The starting design is a 126-residue nanobody that sits against a helix and a neighboring strand of an archaeal ubiquitin-like domain-containing protein.

Target sequence: MGSEFNITVIVSSSSKEVTLAVTDSNSVNSIMETLVETLHLSQKYVLTDDSNRILSGSLTCSDCGFHEGSKLLLIPDPTGGFYS

Starting nanobody: DVQLVESGGGLVQAGGSLRLSCAASGFTFSSYRMYWGRQAPGKGREWVSGITPDGGIKAYASSVKGRFTISRDNAKNTLYLQMNNLKPEDTALYYCVKSPRPGGPLGGPDEDDFYWGQGTQVTVSS

Predicted starting complex, target first:
């Protein structure tokens, strides 16, 4: 296993926080899939960094520059919609 | 039939540790996200921790972060929860929980779609 580190994801609609243990090779998509199931999200969300940039699902944690203690925000997808 | 059998609970003093195990059968364990949930006396069920099929991402509720560690052994069809620095508020019936579908399709299933085991009691005394 590569070096595991913790990130915190804040869900803007509920103020809930989730701590995820991830590695550099994990993708934004896999993080999003984990959050959707864990939190029972029905509405579409996007993951943003501390510069409010919407992160592409294909990027890895390394590509995004995440590190121990990084904080991310999960916000409703501005284009709307729901998961089914 | 899906079966989830939890073990490892017990009575422990505050500050102590326990390791919970969940023996899984009746489905392809390595294809599913797995969770630990708990229910304290007089309270609703709450999620505690989750882990992806390959173990690559682990999720923790804020109340247990830094104290609990989830892991899985796909060769043994077993899910684990290492609980350290236990507090009286951790007292609960702890459940092994199986995701309703394999892999990671987008779309959050309802809580009723998850499969919960029978639970193992953890009691933390001061």
């Amino acid at each position: 296993m590569g070096s595991e580190f913790n990130i915190t994801v804040i869900v803007s609609s509920s103020s809930k926080e989730v701590t995820l243990a991830v590695t550099d090779s994990n993708s934004v998509n896999s993080i999003m899939e984990t959050l959707v199931e864990t939190l029972h999200l029905s509405q579409k969300y996007v993951l943003t960094d501390d510069s409010n940039r919407i992160l592409s699902g294909s990027l890895t944690c390394s590509d995004c520059g995440f590190h121990e203690g990084s904080k991310l925000l999960l916000i409703p997808d501005p284009t709307g919609g729901f998961y089914s | 039939d899906v079966q989830l059998v939890e073990s490892g609970g017990g009575l422990v003093q505050a500050g102590g540790s326990l390791r919970l195990s969940c023996a899984a059968s009746g489905f392809t364990f390595s294809s599913y996200r797995m969770y630990w949930g708990r229910q304290a006396p007089g309270k609703g069920r709450e999620w505690v921790s989750g882990i992806t099929p390959d173990g690559g991402i682990k999720a923790y509720a804020s109340s247990v972060k830094g104290r609990f560690t989830i892991s899985r052994d796909n060769a043994k069809n077993t899910l684990y929860l290492q609980m350290n620095n236990l507090k009286p508020e951790d007292t609960a019936l702890y459940y092994c929980v199986k995701s309703p579908r394999p892999g990671g399709p987008l779309g959050g299933p309802d809580e009723d779609d998850f499969y919960w085991g029978q639970g193992t009691q953890v009691t933390v005394s001061s």

All structures and effects on binding described here are computed, not measured. Residues are numbered sequentially along each chain, without an antibody numbering scheme.

Along the target's strand, the binder's Lys58 and Tyr60 pair backbone to backbone with Ala21 and Thr19, respectively. Binder Ile57, in CDR2, lies between that strand and the helix, and framework residues Trp47 and Lys65 add packing nearby. The target's helix presents acidic side chains to the other loops: Glu33 meets Arg33 of CDR1, while Glu37 is surrounded by the binder's Arg33, Tyr35, Ser99 and Phe114. Each candidate is made from, and compared with, the best design so far, called the parent.

The first candidate combines S99P and R101Y in CDR3, and predicted affinity decreases sharply. In the parent, Ser99 hydrogen-bonds to target Glu37, which Arg101 only grazes. Proline removes the hydroxyl and constrains the backbone, but the candidate has no reliable binding pose, and either substitution could be responsible.

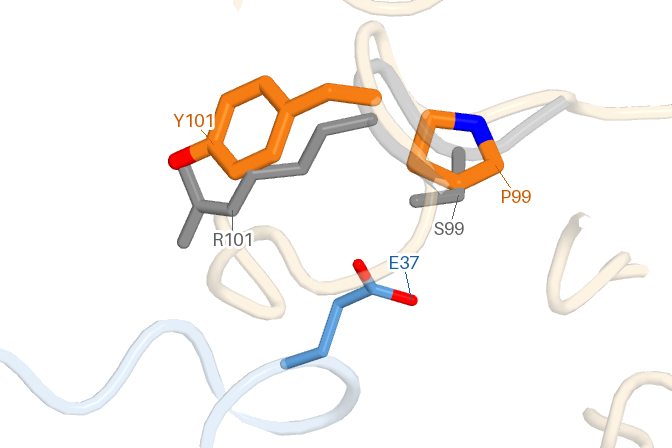
S99P and R101Y overlaid on the parent's pose near target Glu37, with old side chains gray, new ones orange and target residues blue. Only one of the repeated predictions is pictured each time, with dashes for its possible hydrogen bonds; some don't hold up in repeat predictions, and the text doesn't count them.

Pairing K58E in CDR2 with G108S in CDR3 is predicted to be strongly deleterious. The parent's Lys58 forms a salt bridge with target Glu4, while Gly108 lightly touches target Val36 and Leu41. A glutamate at 58 would put like charges together, a plausible cause, though the complex is too uncertain to confirm it.

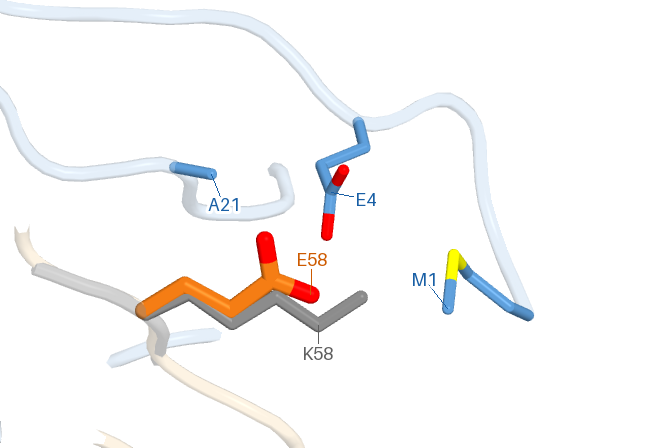
K58E on the parent's pose, beside target Met1, Glu4 and Ala21.

S99G with G107I gives a much poorer predicted binder. Position 99 gives up the hydroxyl that bonds to target Glu37, and a branched side chain replaces a CDR3 glycine lying close to target Val36 and Leu41. No convincing pose emerges, and this pair alone cannot tell a lost bond from a crowded loop.

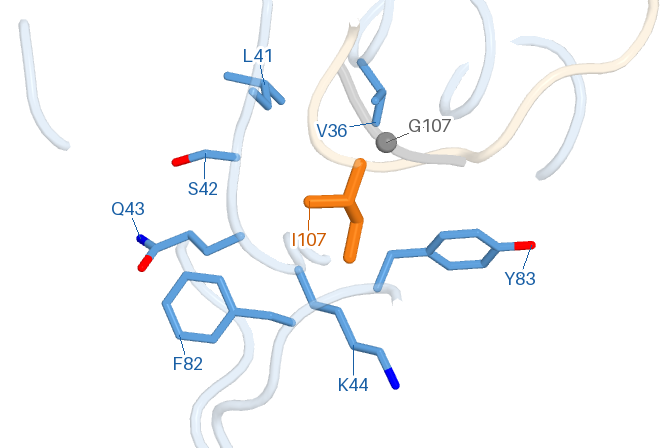
G107I with nearby target residues, including Val36, Leu41 and Tyr83.

On its own, G108R is predicted to be neutral. The glycine's faint contact with target Val36 and Leu41 gives way to an equally faint one between the arginine and target Ser84. There seems to be room for a long side chain here, but it finds little to hold.

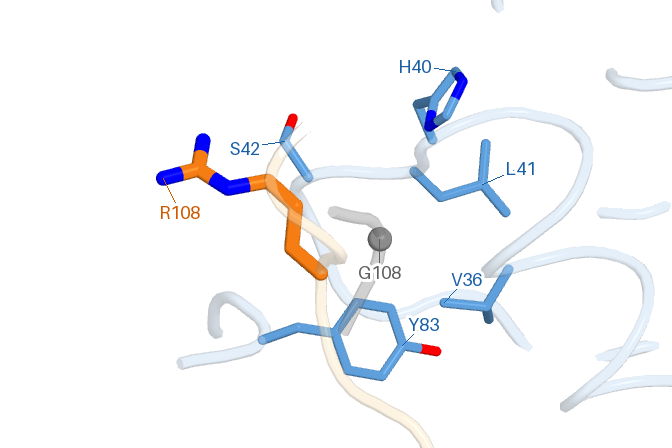
G108R near target Val36, His40, Leu41, Ser42 and Tyr83.

Introducing I57Y and G107Y together is predicted to impair binding severely. The parent's Ile57 nestles among target Val22, Asn26, Ser30, Ile31 and Thr34, where an aromatic ring may be too large. The candidate cannot be placed with confidence, however, and filling in binder Gly107 could matter as much.

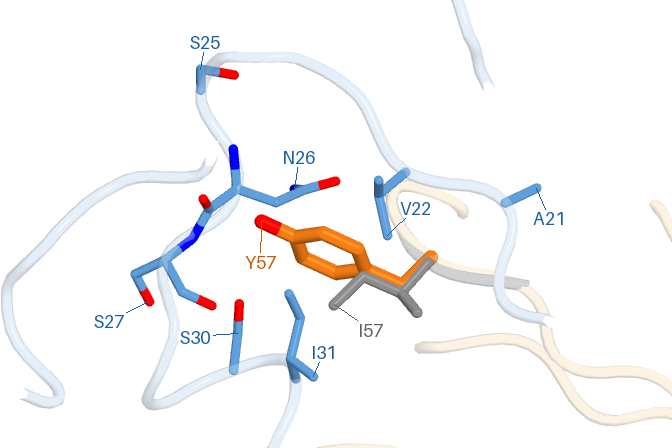
I57Y on the parent's pose, among target residues including Val22, Asn26, Ser30 and Ile31.

With I57N and G108W, predicted affinity falls steeply. Asparagine is close to isoleucine in size but brings a polar amide to the nonpolar side chains of target Val22 and Ile31, while tryptophan adds considerable bulk to CDR3. Either could explain why no dependable pose is found.

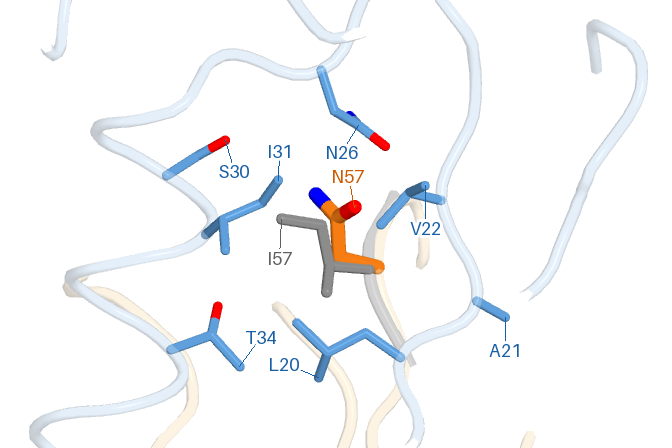
I57N on the parent's pose, with target Leu20, Val22, Ile31, Thr34 and their neighbors.

Combining S99G with G108R is predicted to improve binding. Gly99 loses the serine's hydrogen bond to target Glu37, but binder Arg33 gains a salt bridge to that glutamate, and binder Pro100 settles against it. Arg108 now rests on target Ser42.

Because G108R alone was neutral, the gain appears to need Gly99, by itself or together with the arginine. Perhaps the smaller residue lets its neighbors close around the glutamate, which would also point to G107I as the trouble in the earlier S99G pair. This candidate becomes the parent, carrying both substitutions forward.

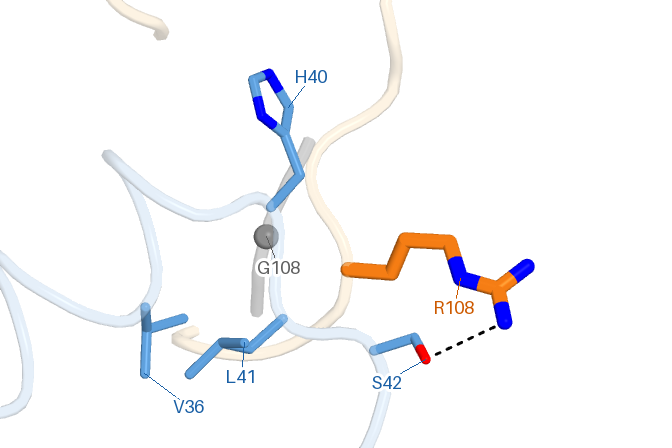
G108R beside target Val36, His40, Leu41 and Ser42.

L106K, in CDR3, leaves predicted affinity essentially unchanged. Leu106 lies against target Glu33, whereas the lysine lies against target Ser84 instead of pairing with the acid. One contact seems to be traded for another of similar worth, and the parent keeps leucine.

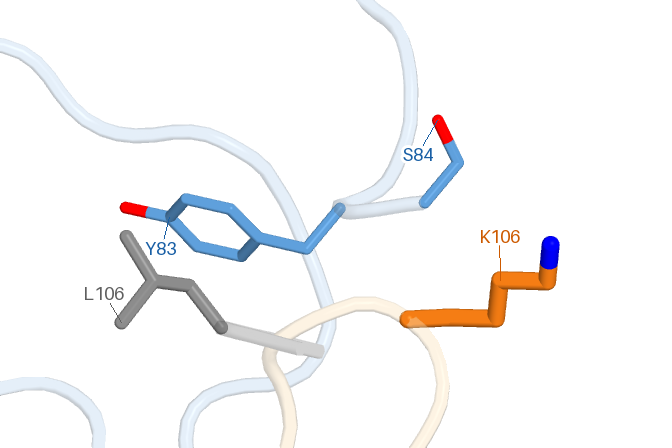
L106K near target Tyr83 and Ser84, with the parent overlaid on the candidate's pose.

The substitution R108V is predicted to be neutral. Valine keeps the contact with target Ser42 and adds one with Leu41, suggesting that a positive charge at binder position 108 is dispensable in this parent. With no advantage to the exchange, Arg108 stays.

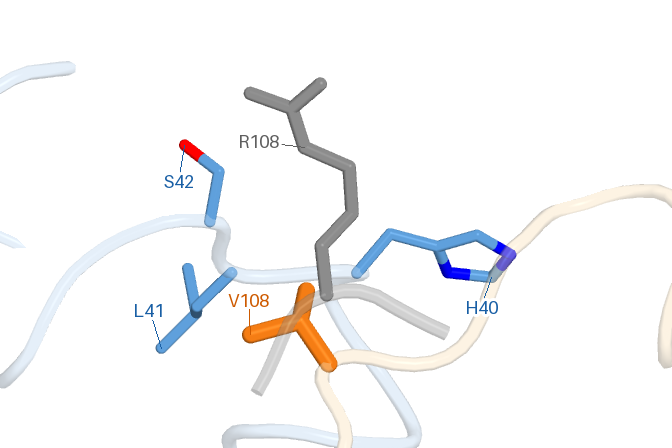
R108V next to target His40, Leu41 and Ser42.

A candidate bearing A59D and L106P is a far poorer predicted binder. Ala59 of CDR2 skims target Val18, Thr19 and Leu20, and sits between the binder residues that pair with that strand. Aspartate might be awkward to bury there, and proline might bend CDR3 where Leu106 meets target Glu33. With no trustworthy pose, both remain possibilities.

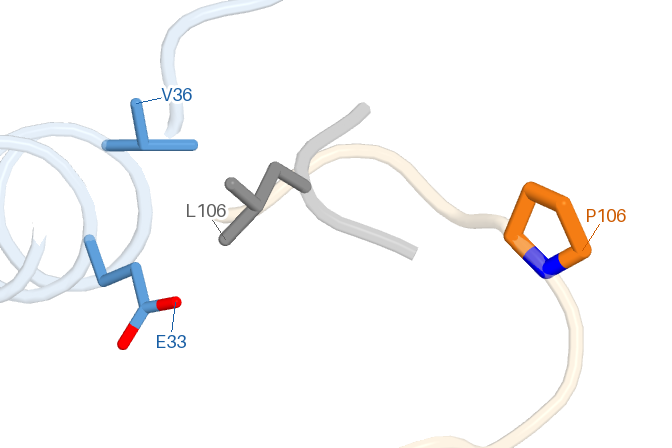
L106P on the parent's pose, near target Glu33 and Val36.

K58R together with P100M causes a large decrease in predicted affinity. Arginine retains the charge that pairs with target Glu4, though in a different shape, and methionine replaces the rigid ring resting on target Glu37. The binder's placement becomes uncertain, and the parent's contacts offer no clear reason for so large a loss.

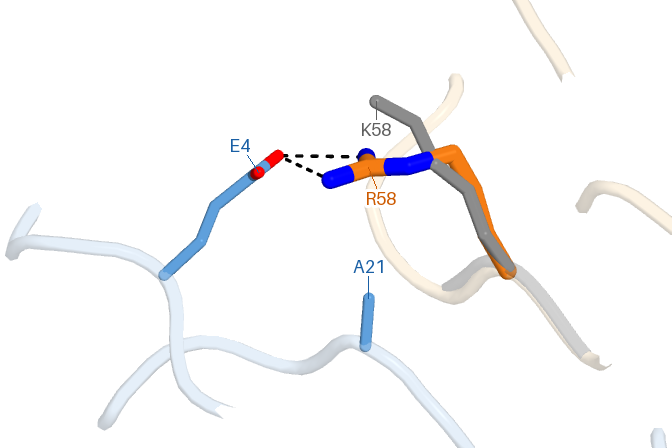
K58R with target Glu4 and Ala21.

The single substitution R33I is predicted to be highly deleterious. In the parent, this CDR1 arginine forms salt bridges with target Glu33 and Glu37 and a hydrogen bond with Thr34. Isoleucine's side chain can supply none of these, and no well-defined complex results. The acidic face of the helix appears to need arginine's reach and charge.

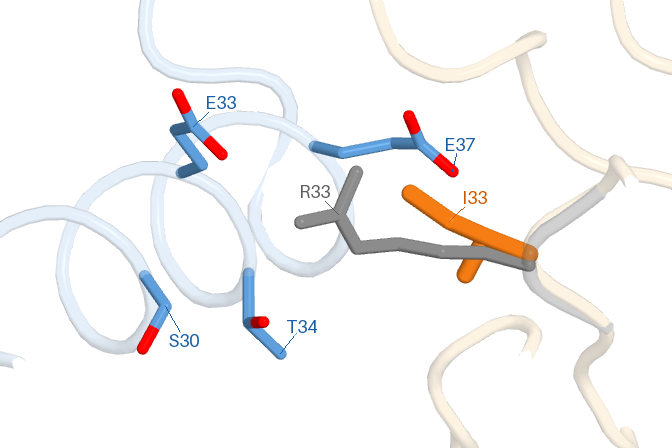
R33I on the parent's pose, facing target Ser30, Glu33, Thr34 and Glu37.

Also in CDR1, Y35K is predicted to impair binding greatly. Tyr35 hydrogen-bonds to target Glu37 and lays its ring against Glu37 and Thr38. Lysine finds hydrogen bonds of its own, to the target's Glu37 backbone and His40, but binder Arg33 loses its salt bridge to Glu37, and binder Phe114 loses its packing against Glu37 and His40. The new bonds evidently cannot replace a ring that may also support its neighbors.

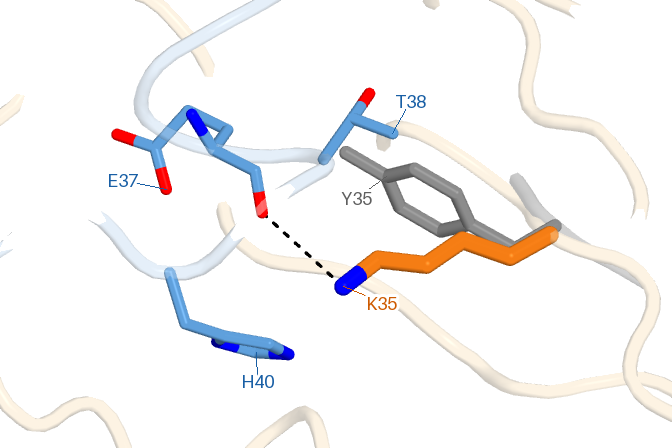
Y35K beside target Glu37, Thr38 and His40.

When Y35H is paired with F114L, predicted affinity drops far below the parent's. Histidine only brushes target Thr38, and leucine has no consistent contact where Phe114 met target Glu37 and His40. Packing is also lost between binder Arg33 and target Glu33, and between binder Trp47 and target Val18. The smaller side chains probably underfill this region, though their separate effects are unknown.

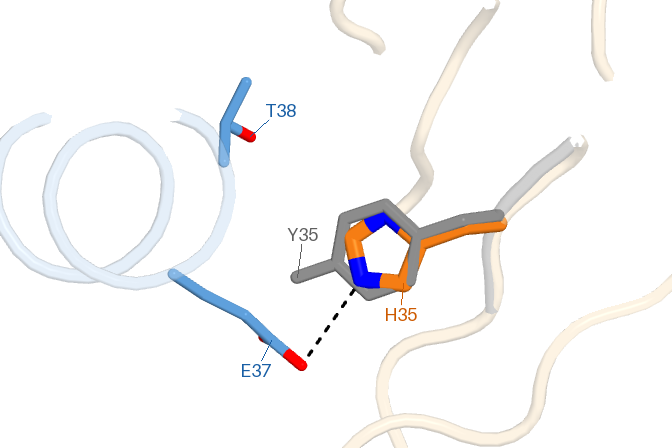
Y35H with target Glu37 and Thr38.

Y35S plus K58P yields a much poorer predicted binder. Serine lacks the ring that covers target Glu37 and Thr38. Proline has no charge to offer target Glu4 and no backbone NH, so it may also disturb the pairing with target Ala21. Both parts of the interface are altered at once, and no reliable pose remains.

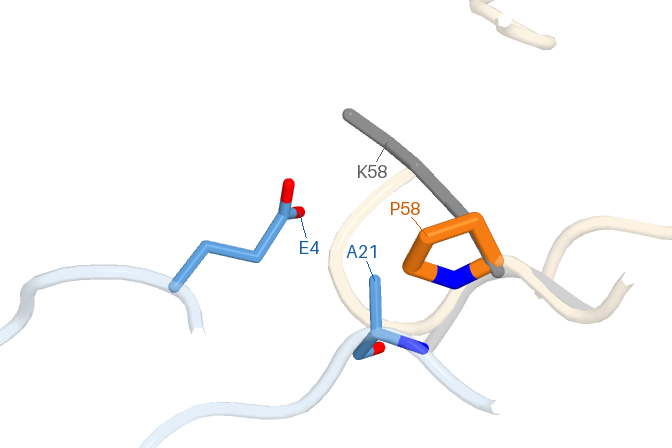
K58P on the parent's pose, opposite target Glu4 and Ala21.

I57P makes no appreciable difference to predicted affinity. Proline touches the same target residues as isoleucine (Val22, Asn26, Ser30, Ile31 and Thr34), and the backbone of binder Gly55 gains a hydrogen bond to target Asn26. A compact nonpolar side chain seems sufficient for this patch. The parent retains Ile57.

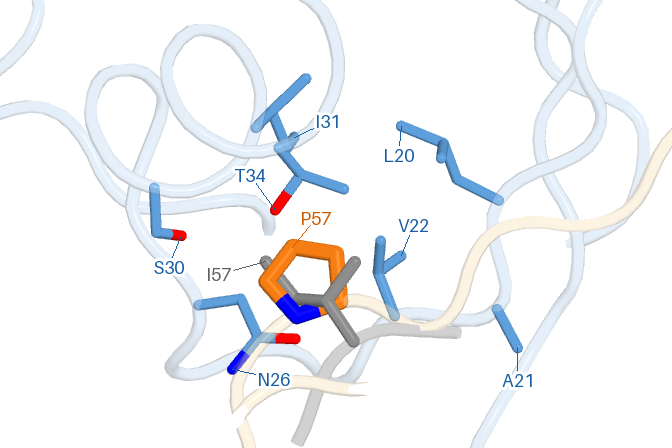
I57P among target residues including Val22, Asn26, Ser30, Ile31 and Thr34.

In CDR3, P100S with D110N is predicted to be beneficial. Where Pro100 simply rested against target Glu37, serine hydrogen-bonds to it through both backbone and side chain, using donors that proline lacks. Position 110 has no persistent target contact before or after, although removing a negative charge could help near an acidic surface. The new bonds are an attractive explanation, but neither substitution is tested alone. Both pass into the new parent.

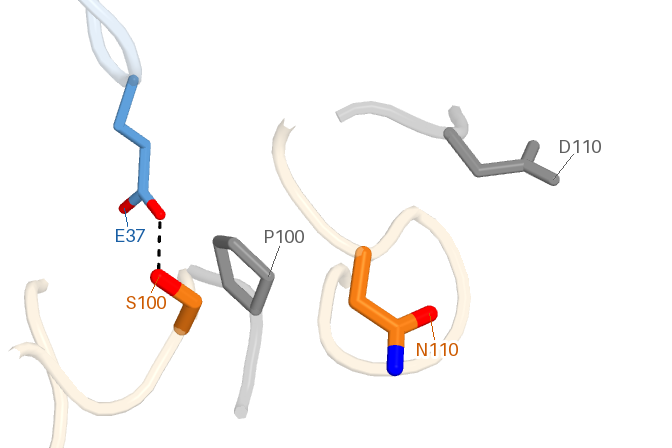
P100S and D110N, shown with target Glu37.

With P105V, also in CDR3, predicted affinity increases. Pro105 has no stable contact with the target, and valine only just reaches target Glu33. The larger changes lie elsewhere in the loop: the Gly104 backbone hydrogen-bonds to target Glu33, Arg108 bonds to the backbone of target Tyr83, and Glu111 packs against target His40. Releasing proline's constraint may let the loop fit more closely, and the substitution is kept.

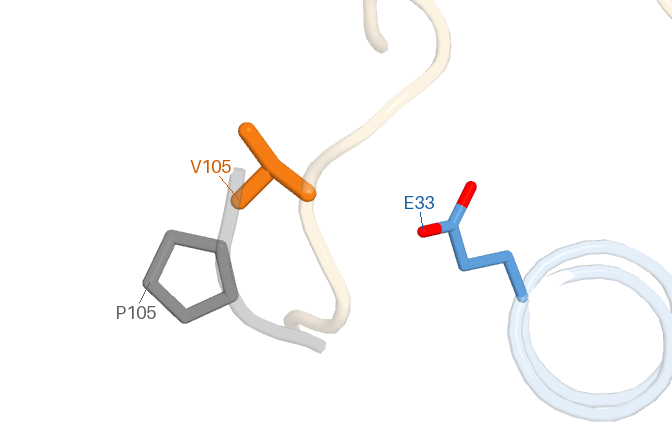
P105V near target Glu33.

This candidate is the best design overall. It carries S99G, P100S, P105V, G108R and D110N, all in CDR3, and is a far better predicted binder than the starting nanobody, with a confidently modelled interface.

Final nanobody: DVQLVESGGGLVQAGGSLRLSCAASGFTFSSYRMYWGRQAPGKGREWVSGITPDGGIKAYASSVKGRFTISRDNAKNTLYLQMNNLKPEDTALYYCVKGSRPGGVLGRPNEDDFYWGQGTQVTVSS

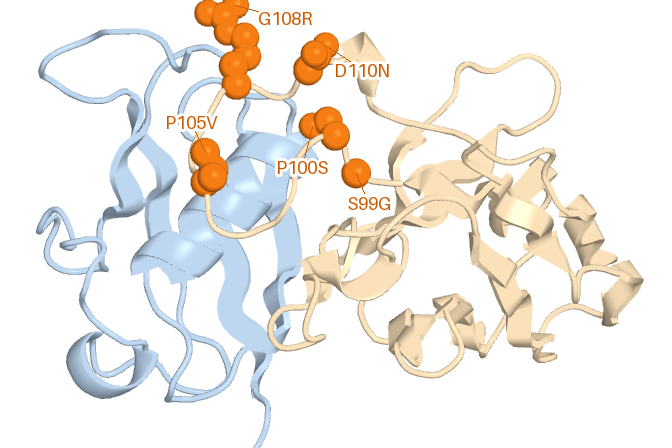
The final complex, with the target pale blue, the binder pale orange and the side chains that differ from the start as orange spheres.

Against this target, the predictions favor a binder that surrounds the helix's Glu33 and Glu37 with positive charge, hydrogen-bond donors and aromatic packing. The clearest needs are the binder's long, cationic Arg33 and aromatic Tyr35, with Phe114 packing alongside against target Glu37 and His40. Toward the strand, the favored designs have a compact nonpolar residue at binder position 57, a lysine at 58 facing target Glu4, and intact backbone pairing with target Thr19 and Ala21.

In CDR3, the predictions favor glycine at 99, a small hydrogen-bond donor at 100 (tested only with Asn110) and valine over proline at 105. Binder positions 106 and 108 tolerate some variation, though in the final design their leucine and arginine both reach the target's tail at Tyr83. The predictions argue against trading Arg33 for a hydrophobic residue or giving up the ring of Tyr35. More tentatively, since the evidence comes from paired substitutions, they disfavor acidic residues at binder positions 58 and 59, bulky or polar ones at 57, and large side chains in place of Gly107.